# Mutations at the interface between a minibinder and YajD

The surface covered by the binder lay mainly on helices near the N terminus of the target, the putative HNH nuclease YajD, and extended onto neighbouring loops. It presented a mixture of nonpolar, polar and charged side chains to two helices of a 63-residue minibinder. All structures and binding outcomes described here were predicted by computation, not measured in the laboratory.

Target sequence, which may represent one domain of the protein: MLNWIRGLIRDNKVHEFYTSPVWRRLQVQILKENHYECERCKRKGLVVKATTVHHKKYLRIHPELALDQDNLESICERCHYDEHHRKKPGFTNEERW

Starting binder sequence: QNPESERSDLKKYYKYMGRQNFLKAAEIMISSNGKMSKSELEAYNTYDSISDKYFEKYFKLIQ

Here is the predicted structure of the unmutated complex.
């Protein structure tokens, strides 16, 4: 598992992880566990539907946490958009998941 | 042992069993690059089925 993910990072193919059956099944598990509610919005006192799951610590920096549920957070479409367009020194937008 | 503690212990157990079997199935799929032998497919289906059964139990407890 970890060697596969590190290979994807080396080859700039991390989108293959996020489209994999392993990730898609894990994503549904986390969404169901959180009752399809955005965890970020919940911390603000809002109830908003979650549509996806993201890594709290970036996959490229922490590939060992790729399947660690403590590193996963259910989020809504707006929070997902904001994460993808958040600027950070030294990272690309395709890794902001 | 109180009922709330038992329910919490059951949640942890079902989630753990679901995840462990999920990870075993995932390892087979990844290591085979999706081209499983007959024995690998049988093992994958076994782990995947066990995982689904335990997650179903878990999701019912957290509804």
């Amino acid at each position: 598992m970890l060697n596969w993910i590190r290979g994807l990072i080396r080859d700039n193919k991390v989108h293959e992880f996020y489209t994999s059956p392993v990730w898609r099944r894990l994503q549904v598990q986390i969404l169901k566990e959180n009752h399809y509610e955005c965890e970020r919005c919940k911390r603000k006192g809002l109830v908003v539907k979650a549509t996806t799951v993201h890594h709290k610590k970036y996959l490229r920096i922490h590939p060992e946490l790729a399947l660690d549920q403590d590193n996963l957070e259910s989020i809504c479409e707006r929070c997902h958009y904001d994460e993808h367009h958040r600027k950070k020194p030294g990272f690309t937008n395709e890794e902001r998941w | 042992q109180n009922p709330e503690s038992e329910r919490s212990d059951l949640k942890k157990y079902y989630k753990y069993m679901g995840r462990q079997n999920f990870l075993k199935a995932a390892e087979i799929m990844i290591s085979s690059n999706g081209k499983m032998s007959k024995s690998e497919l049988e093992a994958y289906n076994t782990y995947d089925s066990i995982s689904d059964k335990y997650f179903e139990k878990y999701f019912k407890l957290i509804q």

Each design was made from, and compared with, the current lead, meaning the best design up to that point. Mutations always refer to the binder and were carried forward only where stated.

## The central face and its flanks

The first design carried R19L in helix 1, where the arginine had hydrogen-bonded to the backbone of target L67. Against the starting sequence, R19L likely lost on binding by a wide margin. No reliable model of the complex emerged. A leucine side chain cannot donate a hydrogen bond, so the mutation may have removed a useful polar anchor.

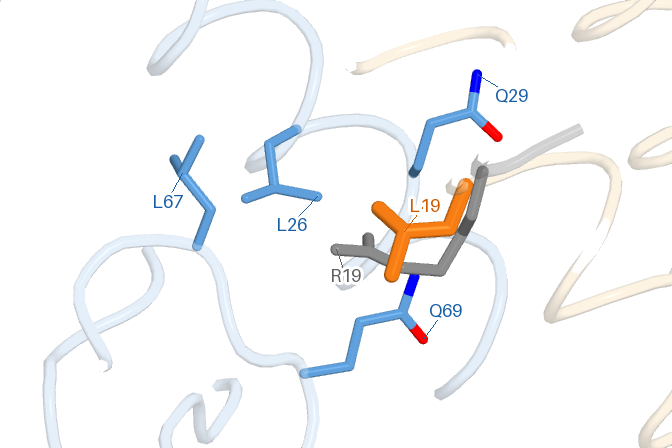
R19L near target L26, Q29, L67 and Q69, with the old side chain in gray, the new one in orange and target residues in blue. Throughout, dashed lines are the polar contacts of just the one model drawn; the text goes by what most predictions agree on, which may be fewer bonds.

In F22Y+A26E+F55W, binder F22 had rested against target V22, R25, L26 and Q29, A26 against target V22, and F55, in helix 2, against target Q29. The probable result was a large loss in affinity. The binder could not be placed with confidence. Added bulk or a charge beside the nonpolar target V22 might have been responsible, but the effects were not separable.

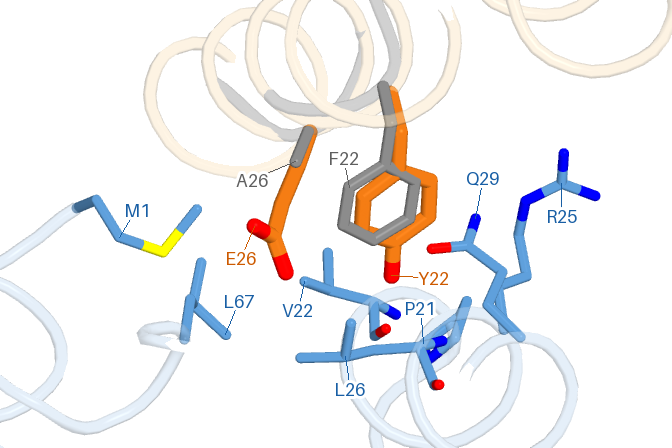
F22Y and A26E laid onto the earlier design's pose, near target V22, R25, L26 and Q29.

D52E+F55M+F59Y altered helix 2, where D52 had formed a salt bridge with target R25, F55 had met target Q29, and F59 had covered target Q29, K32 and E33. Relative to the current lead, this was predicted to be a better binder, and all three mutations were carried forward. E52 only grazed target R25, M55 stayed against target Q29, and Y59 retained target K32. Binder R19 left the target L67 backbone and gained packing with target L26, a hydrogen bond to Q29 and a salt bridge with E33. This rearrangement may have outweighed the lost contacts, although no single mutation could be credited.

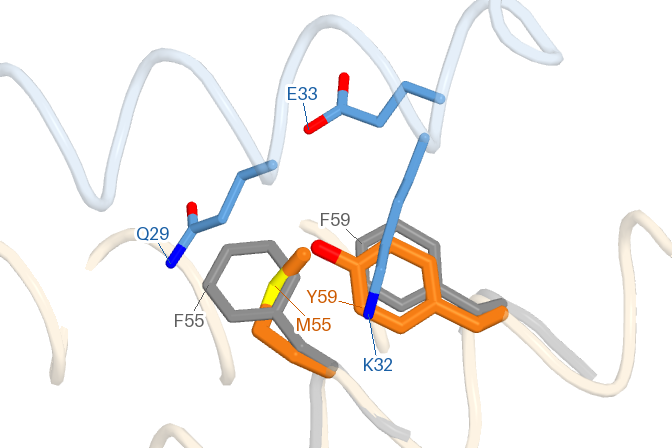
F59Y and F55M beside target Q29, K32 and E33.

F22H+E52D+Y59I changed the ring lying across target V22, R25, L26 and Q29, the glutamate brushing target R25, and the tyrosine against target K32. In this variant, the binder's modelled hold on the target was much weaker. Its placement was uncertain. Since the starting binder had accommodated D52, the more polar ring at position 22 or the missing ring at 59 seemed likelier causes.

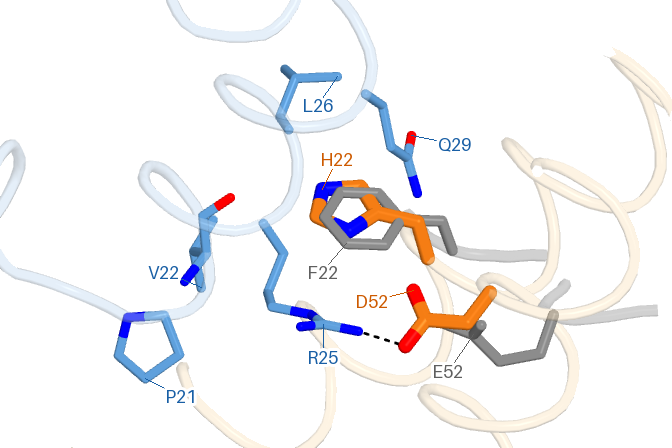
F22H and E52D near target V22, R25, L26 and Q29.

## Helix 1 and the polar contacts around target Q69

R19N replaced an arginine that, in the current lead, lay against target L26, hydrogen-bonded to Q29 and Q69, and paired with E33. The variant gave a predicted loss of affinity. N19 made only glancing contact with target Q29 and Q69. The binder shifted, bringing its M29 onto target W4, P21 and V22 while its L23 left target L67. Asparagine probably lacked the reach and charge to maintain the arginine's interactions.

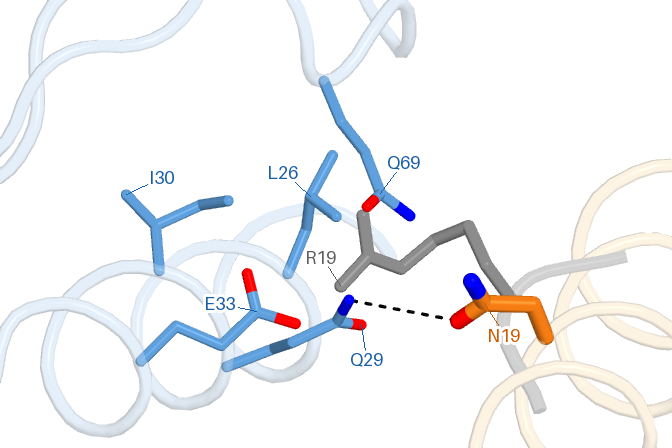
R19N among target L26, Q29, E33 and Q69.

R19L+I30M+Y59F replaced the same arginine, together with binder I30, which had touched target M1 and W4, and Y59, which had touched target K32. Against the current lead, the combination likely lost on binding. L19 scarcely reached target Q69, whereas M30 added target I5 and L67, and F59 recovered target Q29 and E33. The extra packing apparently did not offset removal of the arginine, a reading consistent with R19L alone.

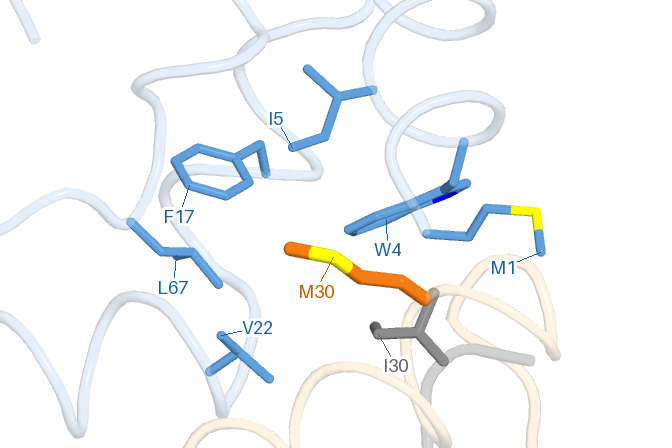
I30M among target M1, W4, I5 and L67.

In K15S+R19N+F22H, binder K15 and R19 had both formed salt bridges with target E33, while F22 had spanned target V22, R25, L26 and Q29. The calculations pointed to a large drop in affinity. They yielded no dependable binding geometry, plausibly because charge pairing and central nonpolar packing were disturbed together.

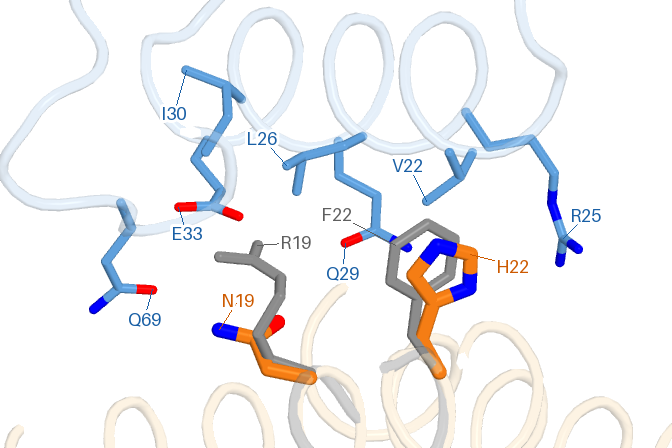
F22H and R19N laid onto the earlier design's pose, near target V22, L26, Q29, E33 and Q69.

## The rim and middle of the interface

E27D shortened a helix 1 glutamate that had leaned on target M1 and hydrogen-bonded to its backbone. Relative to the current lead, the result was predicted to be a roughly equivalent binder. D27 kept only marginal contact with target M1, suggesting that this interaction at the chain end contributed little.

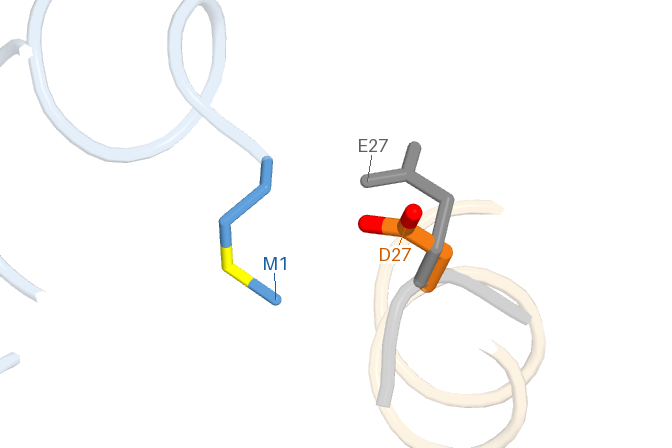
E27D beside target M1.

I62E lay near the end of helix 2, where the isoleucine had packed against target E33 and H35 and made a backbone hydrogen bond to H35. The binder's computed grip was much weaker in this variant. E62 still touched and hydrogen-bonded to target H35 but no longer contacted target E33. Exchanging a nonpolar group for a carboxylate near that acidic residue probably cost packing and introduced repulsion.

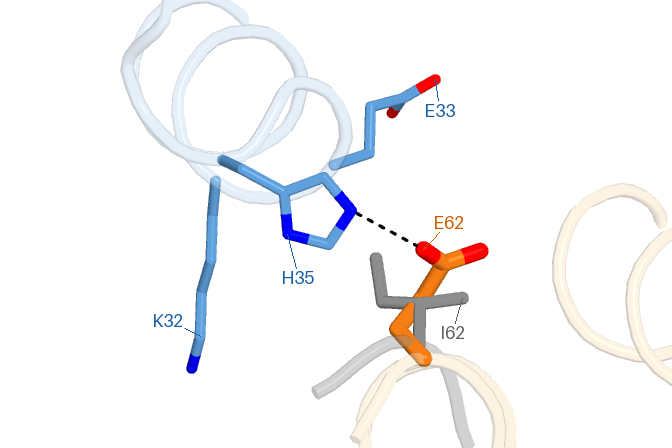
I62E near target K32, E33 and H35.

F22R+A26S+Y44H changed the central phenylalanine over target V22, R25, L26 and Q29, the alanine against target V22, and a helix 2 tyrosine hydrogen-bonded to target R25. Predicted affinity fell steeply. No trustworthy arrangement of the two chains was found. An arginine facing target R25 could have been repelled, although the other mutations may also have contributed.

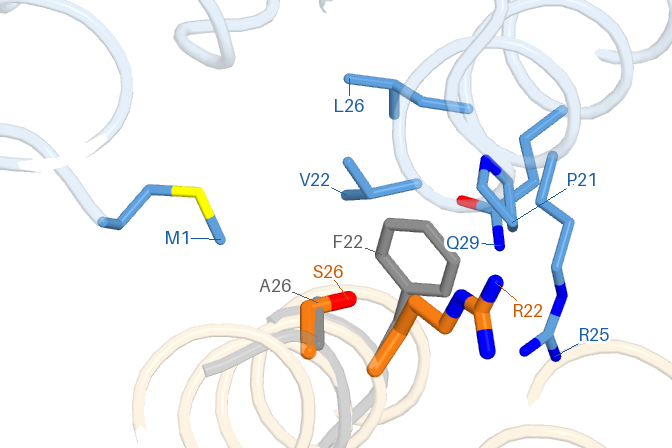
F22R and A26S laid onto the earlier design's pose, near target P21, V22, R25 and L26.

M55V replaced the methionine resting on target Q29. Against the current lead, it likely lost heavily on binding. V55 contacted target Q29 and K32, and binder S51 gained a hydrogen bond to target Q29, but target E33 lost its salt bridge with binder K15 and its packing with binder I62. The short, β-branched valine, less suited to a helix than methionine, may have changed how the binder sat.

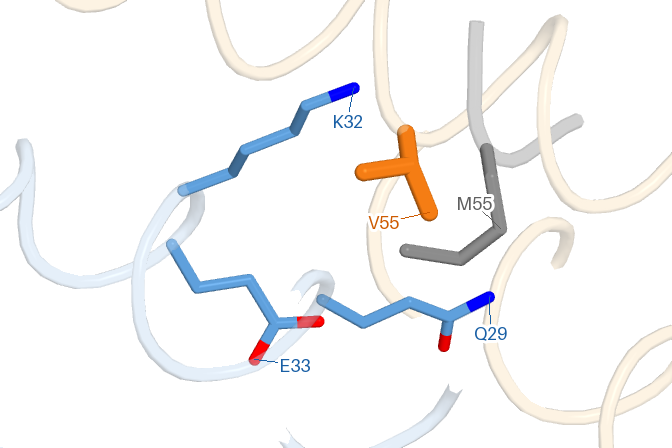
M55V near target Q29, K32 and E33.

L23V altered a helix 1 leucine that had nestled against target L67. The likely consequence was a loss in affinity. V23 hardly reached that residue, and although binder K15 gained a hydrogen bond to target Q69, this apparently did not replace the nonpolar contact made by the longer side chain.

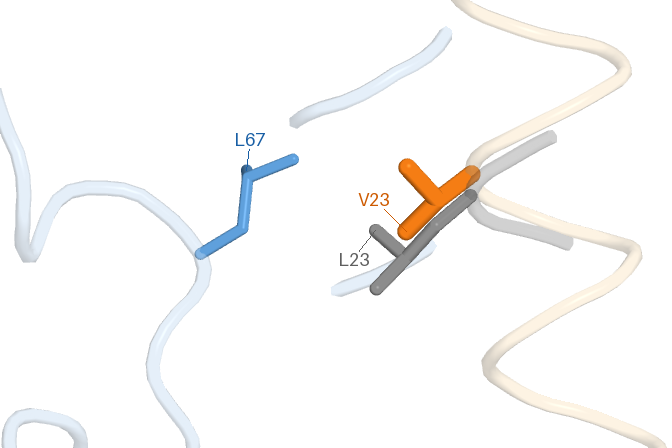
L23V beside target L67.

## Charged and polar contacts along both helices

Y59H exchanged the ring that had lain against target K32. Relative to the current lead, it was expected to make a far poorer binder. The complex was too uncertain for contacts to be assigned. Because both phenylalanine and tyrosine had been accommodated here, the smaller, more polar histidine may have covered the lysine's hydrocarbon stem inadequately.

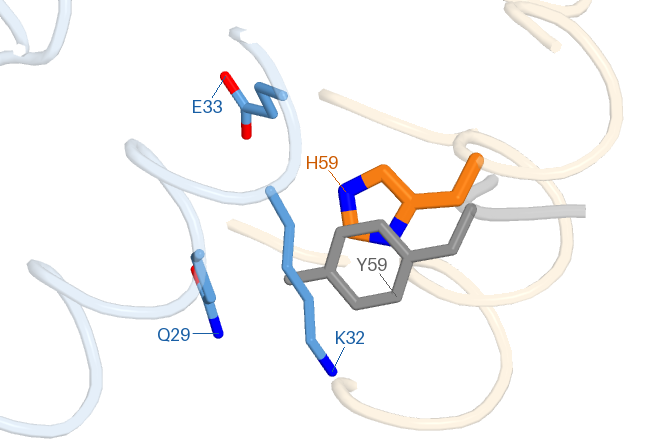
Y59H near target Q29, K32 and E33.

D48E lengthened a helix 2 aspartate that had formed a salt bridge with target R25. The binder's predicted hold was essentially unchanged. E48 kept the salt bridge, presumably because the two flexible side chains could absorb the extra methylene group.

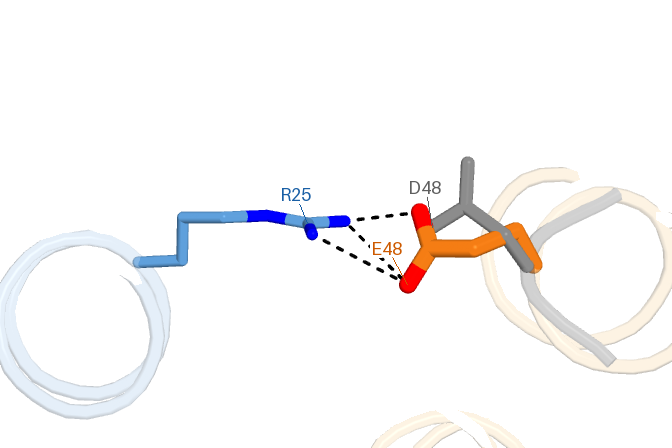
D48E beside target R25.

In R19N+E27K+K53Q, binder R19 had engaged target L26, Q29, E33 and Q69, binder E27 had held target M1, and binder K53 had made no lasting contact. The variant showed a computed decline in affinity. N19 hydrogen-bonded to target Q69, while neither K27 nor Q53 engaged the target steadily. The binder shifted, and its L23 and I62 left target L67 and H35, respectively. The resemblance to R19N alone suggested that this mutation accounted for much of the effect.

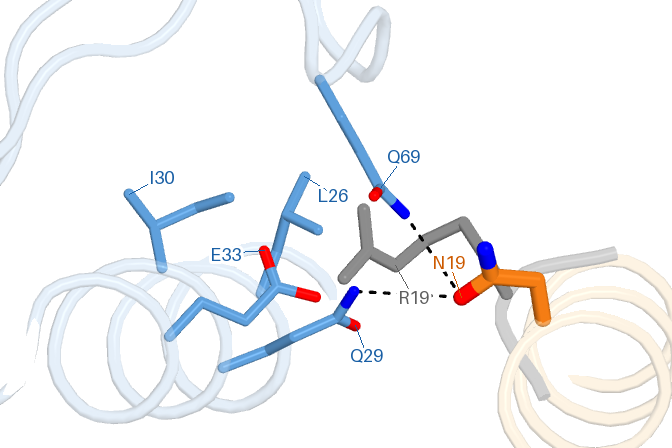
R19N with target L26, Q29, E33 and Q69.

E52W replaced the glutamate that had only skimmed target R25. Against the current lead, this design likely bound much less well. W52 packed against target R25, V28 and Q29, but packing was lost between binder R19 and target L26, and between binder E27 and target M1. The bulky indole may have unsettled this largely polar region, although the contacts did not fully explain the size of the loss.

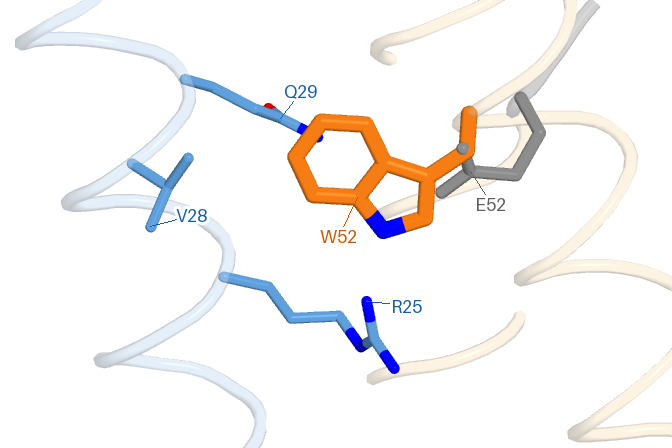
E52W near target R25, V28 and Q29.

## The nonpolar patch around target W4

In I30M+S32A+Y58F, binder I30 had touched target M1 and W4, S32 had lacked a steady partner, and Y58 had rested on target E33. There was probably no real difference in affinity. M30 added target V22, A32 remained unengaged, and F58 preserved the packing. Binder M29 also reached target P21 and V22, so the added contacts were either of little value or offset by other effects.

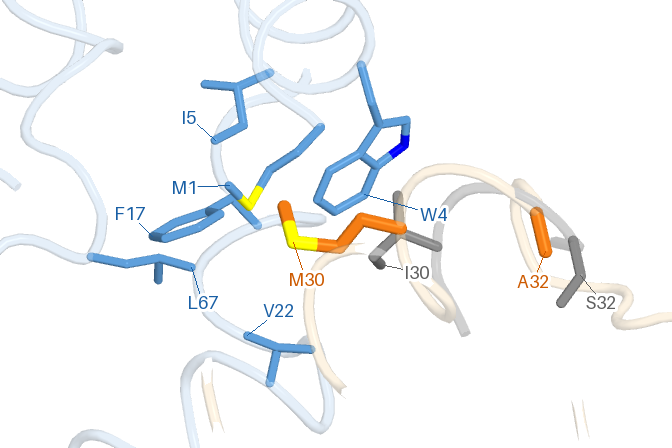
I30M and S32A, shown with target M1, W4 and V22.

I30F placed an aromatic ring where the isoleucine had met target M1 and W4. Relative to the current lead, it was predicted to make a better binder, and it was carried forward. F30 left target M1 and packed against W4, I5, F17 and L67. Binder R19 returned to the target L67 backbone, giving up target L26, Q29 and E33, and binder K15 regained its hydrogen bond to target Q69. The ring probably filled this patch more completely than isoleucine or methionine, neither of which had reached target F17.

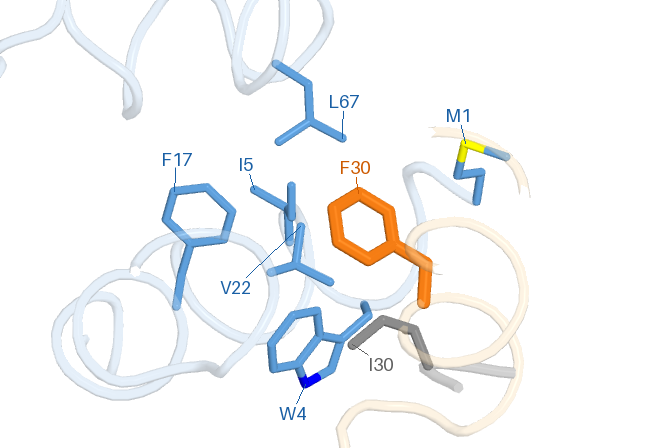
I30F among target W4, I5, F17 and L67.

## The interface as a whole

The best design overall carried I30F+D52E+F55M+F59Y. It was predicted to bind far better than the starting sequence, through a confidently modelled interface.

Final binder sequence: QNPESERSDLKKYYKYMGRQNFLKAAEIMFSSNGKMSKSELEAYNTYDSISEKYMEKYYKLIQ

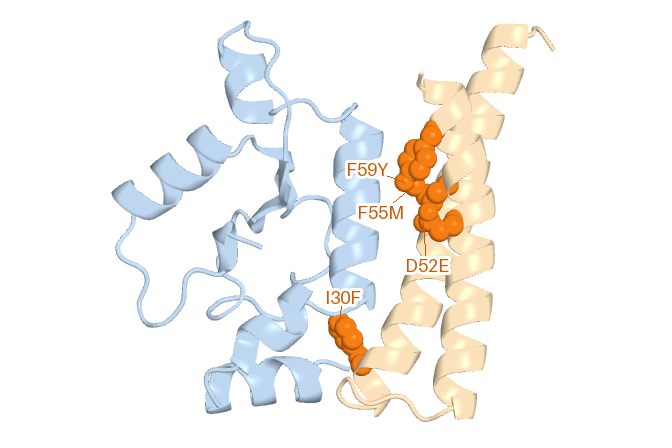
The whole final complex, with the target in pale blue, the binder in pale orange and side chains that differ from the start as orange spheres.

On binder helix 1, the predictions favored phenylalanine at position 30 for the patch formed by target W4, I5, F17 and L67, and leucine over valine at 23. They also favored a long, positive hydrogen-bond donor at 19, although the arginine's partners varied. Binder F22 and A26 covered target V22, and K15 paired with target E33. These three were changed only in combinations, so their individual importance remained an inference.

On helix 2, the predictions favored acidic residues at 48 and 52 opposite target R25, methionine over valine at 55, a six-membered aromatic ring at 59 against target K32, and a nonpolar side chain at 62 beside target E33 and H35. Either acidic residue served at binder positions 27 and 48. The changes to avoid were shortening R19 or L23, or introducing tryptophan at 52, valine at 55, histidine at 59 or glutamate at 62. Additional contacts alone did not ensure better predicted binding, and the one single mutation that improved it matched an aromatic side chain to a nonpolar part of the target.